Scientist: The target is a DUF3263 domain-containing protein from Gordonia, possibly a single domain. What is the site like?

Colleague: It spans helices and adjoining loops, mostly acidic, with some arginines and leucines. All structures and outcomes here come from computation, not experiment.

Scientist: The target sequence is MDASETRPPGEADAPGAHLSDDDRAIIDLSKRHYRTADAHAEAVRTELGLSVVDYFRELNRLVDDPEALAYSPIVVKRLRRNKLR
The starting antibody Fv is VH: DVQLQESGPSLVKPSQTLSLTCSVTGDSISSPRWSWIRKFPGNRLEYMGYVSSDGSTNYNPSLKSRISITRDTSKNQYYLDLNSVTTEDTATYYCANFRLRYWGQGTLVTVSA VL: DIVLTQSPATLSVTPGNSVSLSCRASQSIRDRLHWYQQKSHESPRLLIKYADDRASGIPSRFRGRGRGTRFRLSINSVETEDFGMYFCQQSKTNFKTFGGGTKLEIK

In silico complex, binder last:
Amino acid sequence: MDASETRPPGEADAPGAHLSDDDRAIIDLSKRHYRTADAHAEAVRTELGLSVVDYFRELNRLVDDPEALAYSPIVVKRLRRNKLR
Amino acid sequence: DVQLQESGPSLVKPSQTLSLTCSVTGDSISSPRWSWIRKFPGNRLEYMGYVSSDGSTNYNPSLKSRISITRDTSKNQYYLDLNSVTTEDTATYYCANFRLRYWGQGTLVTVSA
Amino acid sequence: DIVLTQSPATLSVTPGNSVSLSCRASQSIRDRLHWYQQKSHESPRLLIKYADDRASGIPSRFRGRGRGTRFRLSINSVETEDFGMYFCQQSKTNFKTFGGGTKLEIK
């Protein structure tokens, strides 16, 4: 997080303000609807610069991150349910 | 698969601008983030900053008034400009992807009168 | 800023022996700690990502562990190609930081 983005004193941090840009991008891409698994995989490679395997590993590592939960409660709660299966 | 290569001058005079190019093959620079890192004599590494897919940047606060990272997607290249250099900017400069998995070979830039 | 402190600065070892390198973070970075090797005249090579996950092609003698503020890299049965610099790097923040490095040299 760039220090130049610091809010005025007395305001609470925005949800997910303490996530890196990389972690936000992973969550944001996971929210999108994809027509096929191949389209999803291509977006991962082109927009995140990750292999599909690494994308799912990083997404799974975010399941237990309180900052990720704050940033996107619906996505993180969904991932927690899927992980338990 | 992804290859990065730095190019630019190896010698820069104090007060001038250090300008480097990173050429990327095996991936599109429209991918989300591309970085510059430098290694000083004595083996200290410093992350300099990155440029994002939408052209936005985030810079190391220690460099914030002197650094510019830009890109040209048509050439699949991105660039480092570091203004007002001193001998303390002598270092090996690396380009790398944001997750620092793929690195260029590095280029030594000496700042000397 | 998150400061990473590596120790020792230099580690001398006879090939075949095992070593452990330390990296401490000034605040918790959970598992966002990565290890790099850099040999002379080469660019850094990713060894371990996320504290304990070996990168593709990295020999099993390299093992990482740790979470929070204390991390270690172990090299079991050091080989001659292992000599060089080792850096830890954190990715908890956008402005990634590196430790000062540990030089692994032949005893």
């Amino acid at each position: 997080m760039d220090a130049s983005e610091t809010r005025p004193p007395g305001e609470a941090d925005a949800p997910g303000a303490h996530l890196s840009d990389d972690d936000r991008a992973i969550i944001d891409l996971s929210k999108r609807h994809y027509r096929t698994a191949d389209a999803h995989a291509e977006a991962v490679r082109t927009e995140l610069g990750l292999s599909v395997v690494d994308y799912f590993r990083e997404l799974n590592r975010l399941v237990d991150d309180p900052e990720a939960l704050a940033y996107s409660p619906i996505v993180v709660k969904r991932l927690r349910r899927n992980k338990l299966r | 698969d992804v290859q990065l290569q730095e190019s630019g001058p190896s010698l820069v005079k104090p007060s001038q601008t250090l300008s480097l190019t990173c050429s990327v093959t095996g991936d599109s620079i429209s991918s989300p983030r591309w970085s510059w890192i430098r290694k000083f004599p004595g083996n200290r590494l410093e992350y300099m900053g990155y440029v994002s897919s939408d052209g936005s940047t985030n810079y190391n606060p220690s460099l914030k008034s002197r650094i510019s990272i830009t890109r040209d997607t048509s050439k699949n290249q991105y660039y480092l400009d570091l203004n007002s250099v001193t001998t303390e900017d002598t270092a090996t400069y690396y380009c790398a992807n944001f997750r620092l998995r793929y690195w260029g070979q590095g280029t030594l830039v000496t700042v000397s009168a | 800023d998150i400061v990473l402190t590596q120790s020792p600065a230099t580690l001398s070892v006879t090939p075949g022996n095992s070593v452990s390198l330390s990296c401490r973070a000034s605040q918790s970075i959970r598992d966002r700690l990565h290890w790099y090797q850099q040999k002379s005249h080469e660019s850094p090579r990713l060894l371990i990502k996320y504290a304990d996950d070996r990168a593709s092609g990295i020999p099993s003698r390299f093992r990482g562990r740790g979470r929070g503020t204390r991390f270690r890299l172990s090299i079991n049965s050091v080989e001659t190609e292992d000599f060089g610099m080792y850096f830890c790097q954190q990715s908890k923040t956008n402005f990634k930081t590196f430790g000062g490095g540990t030089k692994l040299e032949i005893k």

Numbering is sequential along each chain. H: and L: mark the binder's heavy and light chains; target residues have no prefix. What about H:Pro32 to Ser with L:Lys49 to Gln?

Colleague: The proline packs against Glu47, and the lysine forms a salt bridge with Asp54. Predicted binding is sharply reduced, with no reliable pose. Either loss could matter, and the starting design remains the reference.

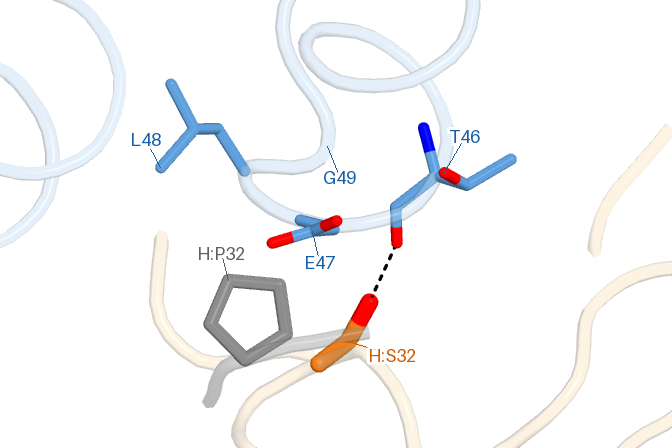
H:Pro32 to Ser near Thr46, Glu47 and Leu48, with the old side chain gray, the new orange and target residues blue. These views use one predicted model apiece and draw its polar contacts as dashes; the text follows the consensus of the predictions, so the two can differ.

Scientist: And H:Ser30 to Ala with H:Phe98 to Leu?

Colleague: The serine grazes Thr46, and the phenylalanine rests on Asp22. This variant comes out ahead in the prediction and becomes the reference. Alanine grazes Arg45 and leucine still meets Asp22, while H:Arg99 loses its bridge to Glu58, so the contacts don't explain the gain.

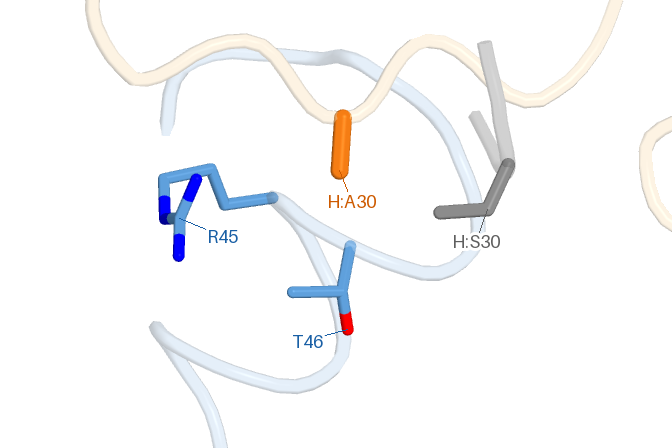
H:Ser30 to Ala near Arg45 and Thr46, with the old binder overlaid on the new pose.

Scientist: What of H:Leu98 to Thr with L:Asn94 to Lys?

Colleague: The leucine lies against Asp22; the asparagine packs on Ser20 and Asp21, hydrogen-bonding to Asp21's backbone and side chain. Predicted binding is reduced. Threonine hardly reaches Asp22, and lysine loses those bonds and approaches Arg24, where repulsion may add to the cost.

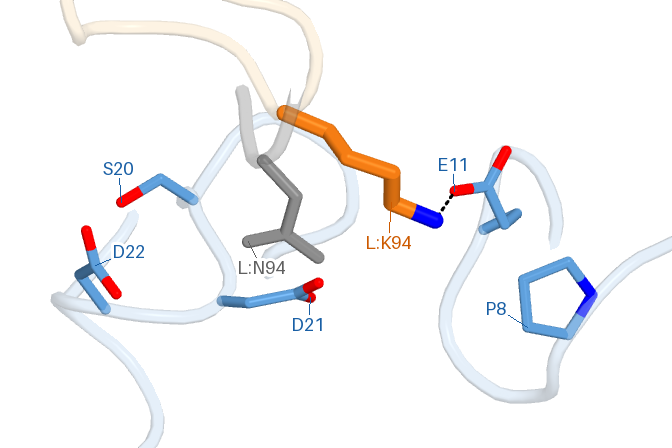
L:Asn94 to Lys near Ser20, Asp21 and Asp22.

Scientist: Suppose we change only H:Pro32 to Gln?

Colleague: In the reference, proline contacts Glu47 and Leu48. Predicted binding is improved, making this the new reference. The pose shifts, and glutamine packs against Thr46 and Glu47 while hydrogen-bonding to the Arg45 and Thr46 backbone. Its amide can donate bonds that proline cannot, which probably helps.

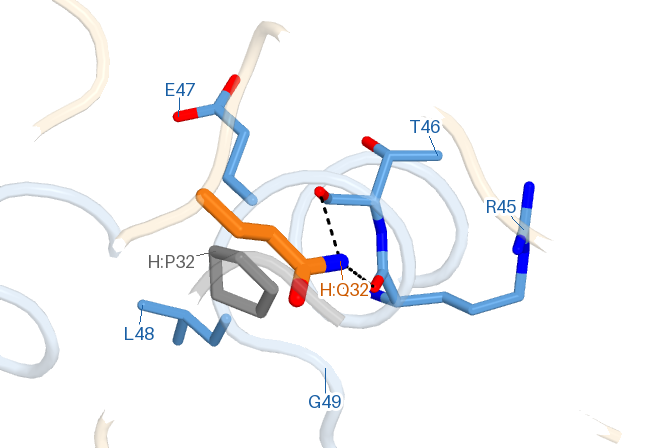
H:Pro32 to Gln near Arg45, Thr46 and Glu47.

Scientist: How about L:Gln27 to Arg with L:Arg32 to Asp?

Colleague: The glutamine brushes Ala3 and Ser4, while the arginine bridges Asp23 and Asp65. The variant falls far behind in the prediction. The pose moves, L:Arg27 finds no lasting contact, and L:Asp32 sits near Glu58. Trading salt bridges for repulsion is the likely problem.

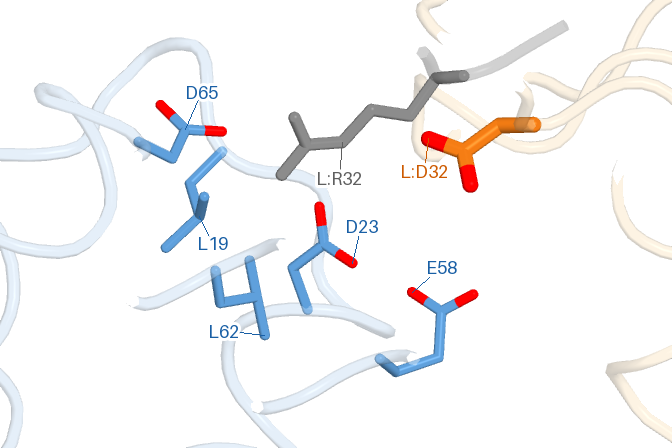
L:Arg32 to Asp near Asp23, Glu58 and Asp65.

Scientist: And H:Asp27 to Thr with H:Arg33 to Met?

Colleague: The aspartate pairs with Arg45, and the arginine skims Asp21 and Ala25. The variant comes out ahead in the prediction and takes over as the reference. Both new residues make only faint contact, but H:Arg99 now packs on Ile26 and H:Arg101 bridges Glu58, so the benefit may be indirect.

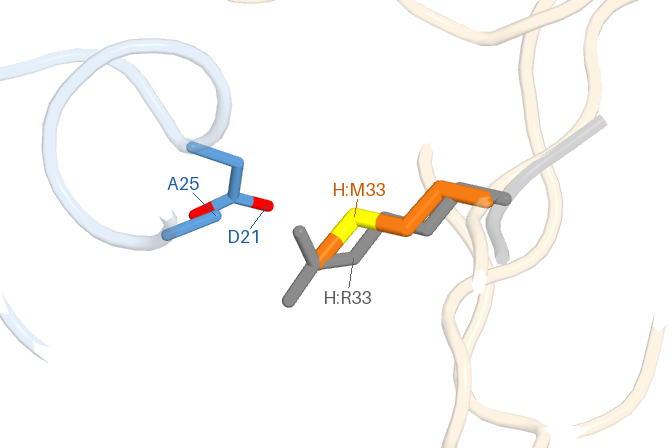
H:Arg33 to Met near Asp21 and Ala25.

Scientist: What happens with H:Ser31 to His and L:Tyr50 to Asp?

Colleague: The serine bonds to Thr46's backbone and touches Glu47; the tyrosine lies against Glu58 and Arg61. Predicted binding is essentially unchanged, so the reference stays. Histidine keeps only the Glu47 packing. Aspartate gains a bridge to Arg61 but neighbors Glu58, so gains and losses may cancel.

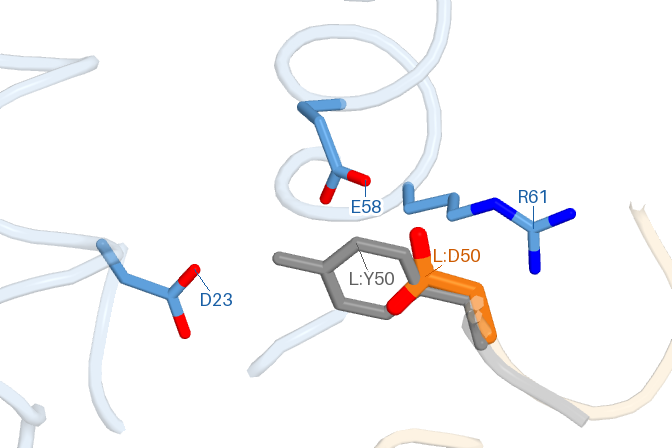
L:Tyr50 to Asp near Glu58 and Arg61.

Scientist: And H:Ser52 to Val with L:Asp31 to Leu?

Colleague: The serine just reaches Asp21, and the aspartate pairs with Arg61. Predicted binding is greatly reduced. Valine still grazes Asp21, but leucine has no stable partner, and the bridges from L:Arg30 to Asp65 and H:Arg101 to Glu58 disappear. The lost charge pairs probably matter most.

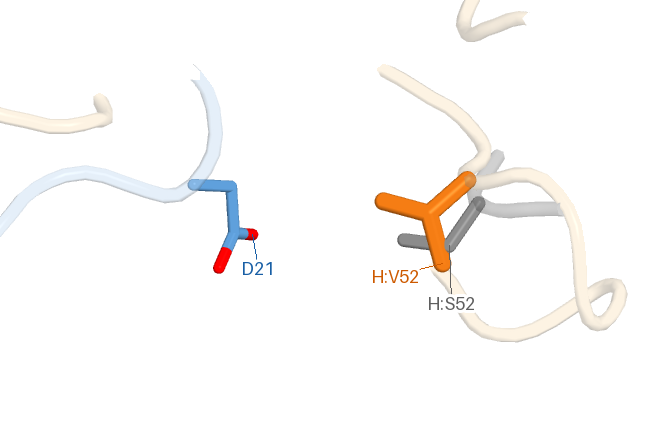
H:Ser52 to Val near Asp21.

Scientist: What about H:Gln32 to Ala with L:Arg32 to Gln?

Colleague: The glutamine bonds to the Arg45 and Thr46 backbone, and the arginine holds Asp23 and Asp65. This one comes out behind in the prediction. In a shifted pose, alanine packs on Glu47 and the new glutamine on Arg61. Neither replaces the polar contacts, which may explain the drop.

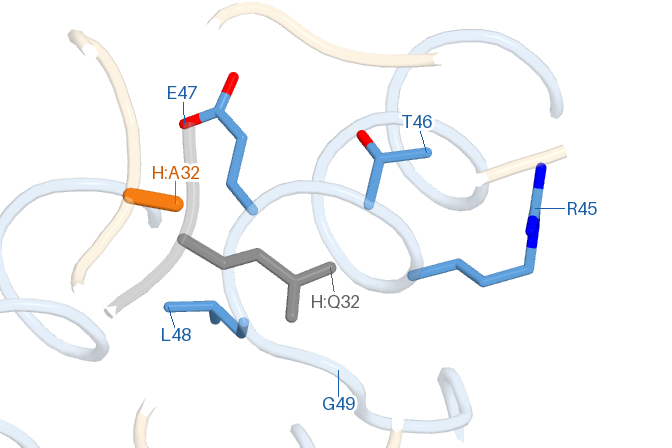
H:Gln32 to Ala near Arg45, Thr46 and Glu47.

Scientist: How does H:Arg99 to Ser with L:Arg32 to His fare?

Colleague: H:Arg99 bonds to the Asp22 and Leu48 backbone, packs against Asp22, Ile26 and Leu50, and bridges Glu58. L:Arg32 pairs with Asp23 and Asp65. Predicted binding is severely reduced, and no dependable pose emerges. The shorter, largely neutral replacements presumably cannot anchor on this acidic surface.

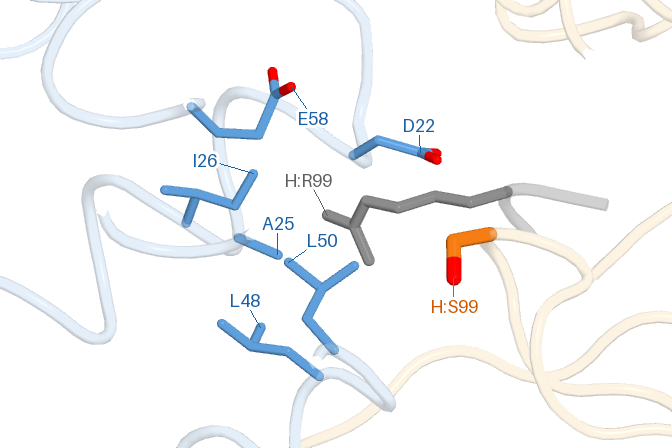
H:Arg99 to Ser near Asp22, Ile26, Leu48, Leu50 and Glu58.

Scientist: And H:Leu98 to Gln with L:Ala55 to Glu?

Colleague: The leucine packs on Asp22; the alanine has no regular contact. The prediction puts this level with the reference, which stays. Glutamine keeps the packing and adds a hydrogen bond to Asp22, perhaps offset by the glutamate's closeness to Asp54.

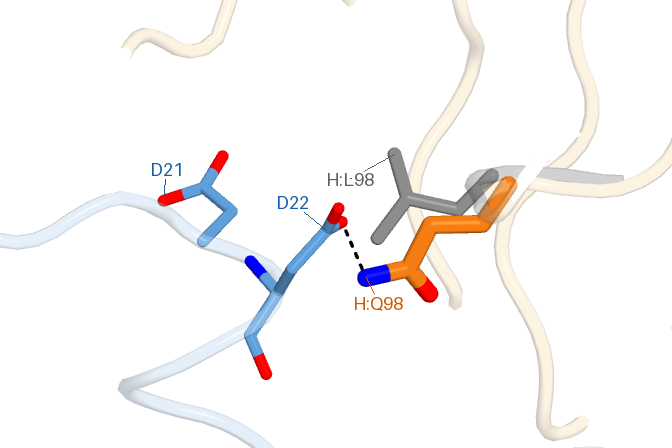
H:Leu98 to Gln near Asp21 and Asp22.

Scientist: What about H:Tyr50 to Trp alone?

Colleague: The tyrosine packs against Asp21 and hydrogen-bonds to it. Predicted binding is heavily reduced, leaving no trustworthy pose. Tryptophan is bulkier and lacks the hydroxyl, so an aromatic ring alone seems insufficient.

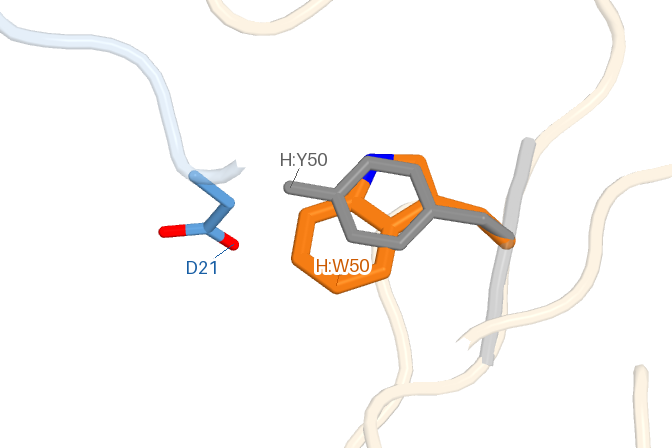
H:Tyr50 to Trp near Asp21, with the variant overlaid on the earlier pose.

Scientist: And L:Ser91 to Thr with L:Asn94 to Ser?

Colleague: The serine lightly touches Ser20 and Asp22; the asparagine packs on Asp21 and bonds to its backbone. The variant lands far behind in the prediction. Both replacements keep those contacts, which leaves the loss unexplained.

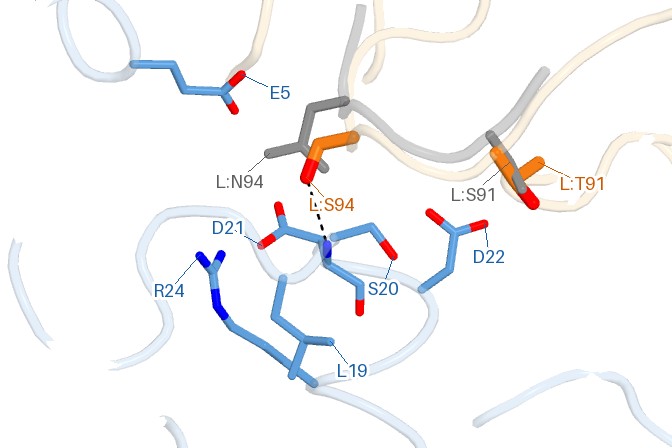
L:Asn94 to Ser and L:Ser91 to Thr near Ser20, Asp21 and Asp22.

Scientist: What of H:Ser31 to Lys with H:Gln32 to Ile?

Colleague: Both original residues touch Glu47 and bond to the target backbone, serine at Thr46, glutamine at Arg45 and Thr46. Predicted binding is reduced. Lysine bridges Glu47 and isoleucine keeps the packing, but those backbone bonds vanish, as does H:Arg99's to Leu48. The new bridge apparently cannot compensate.

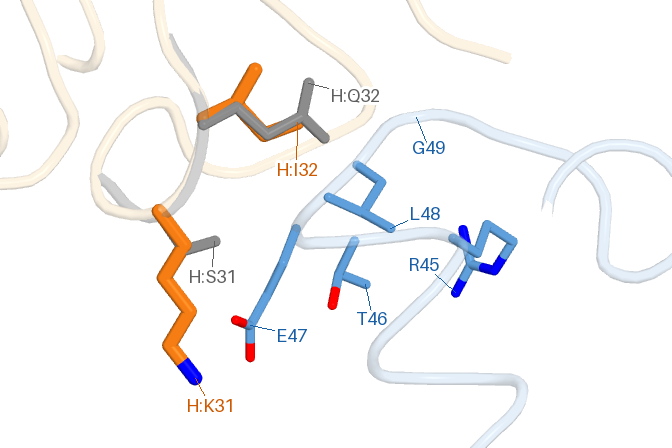
H:Gln32 to Ile and H:Ser31 to Lys near Arg45, Thr46 and Glu47.

Scientist: How about L:Ser91 to Gly with L:Asn94 to Met?

Colleague: Again, the serine skims Ser20 and Asp22, and the asparagine holds Asp21. The variant comes out far behind in the prediction, without a credible pose. Glycine may loosen the loop, or methionine may fit poorly beside Asp21.

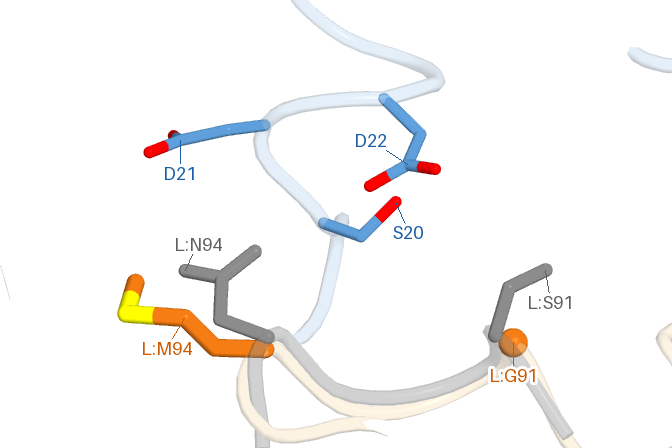
L:Asn94 to Met and L:Ser91 to Gly near Ser20, Asp21 and Asp22, with the variant overlaid on the earlier pose.

Scientist: And H:Tyr50 to Asn with L:Ser91 to Asp?

Colleague: The tyrosine bonds to and packs on Asp21, while the serine brushes Ser20 and Asp22. Predicted binding is strongly reduced. Asparagine makes no lasting contact, probably being too short, and the aspartate likely repels nearby Asp22.

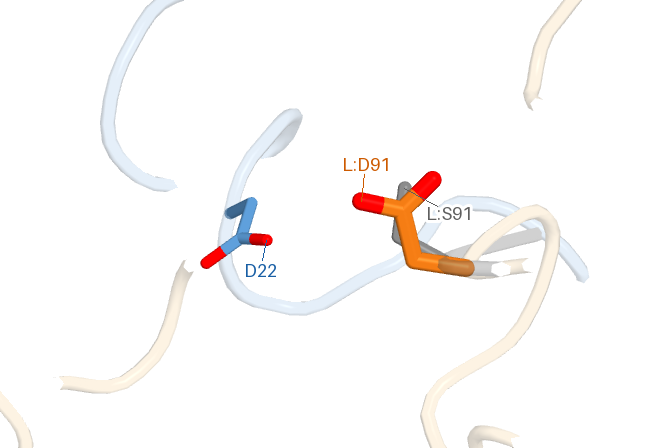
L:Ser91 to Asp near Asp22.

Scientist: Which design is best overall?

Colleague: The standing reference, which carries H:Asp27 to Thr, H:Ser30 to Ala, H:Pro32 to Gln, H:Arg33 to Met and H:Phe98 to Leu. Its predicted binding is greatly improved over the start, with a confidently modelled interface.

Its sequence is VH: DVQLQESGPSLVKPSQTLSLTCSVTGTSIASQMWSWIRKFPGNRLEYMGYVSSDGSTNYNPSLKSRISITRDTSKNQYYLDLNSVTTEDTATYYCANLRLRYWGQGTLVTVSA VL: DIVLTQSPATLSVTPGNSVSLSCRASQSIRDRLHWYQQKSHESPRLLIKYADDRASGIPSRFRGRGRGTRFRLSINSVETEDFGMYFCQQSKTNFKTFGGGTKLEIK

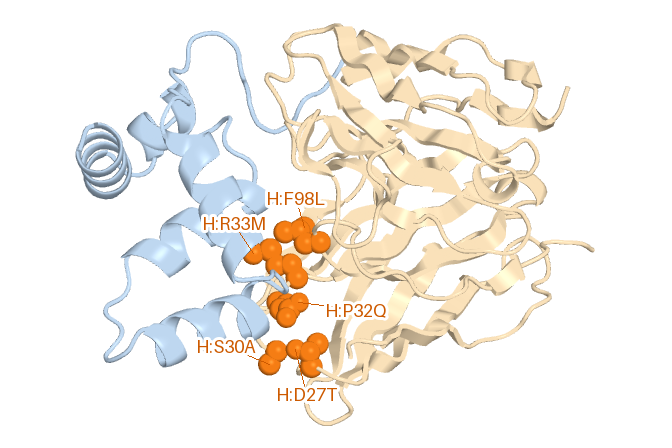
The final complex, with the target pale blue, the binder pale orange and changed side chains as orange spheres.

Scientist: So what does this target want from a binder?

Colleague: The predictions favor positive side chains facing its acids: H:Arg99 and H:Arg101 at Glu58, L:Arg30 and L:Arg32 at Asp65, the latter also at Asp23, L:Lys96 at Asp22, and L:Lys49 at Asp54. Aspartates suit its arginines, with L:Asp31 and L:Asp52 at Arg61 and L:Asp53 at Arg57.

They also favor hydrogen bonding combined with packing: H:Ser31 and H:Gln32 around Thr46, H:Tyr50 and L:Asn94 at Asp21, and H:Arg99, which also reaches Ile26 and Leu50. Leucine or glutamine appears to suit H:98.

They argue against removing the anchoring charges, placing an acid at L:32 or L:91, swapping H:Tyr50 for tryptophan or asparagine, and changing L:Ser91 and L:Asn94 together. Since most edits come in pairs, the single-position evidence is firmest for H:Gln32 and H:Tyr50.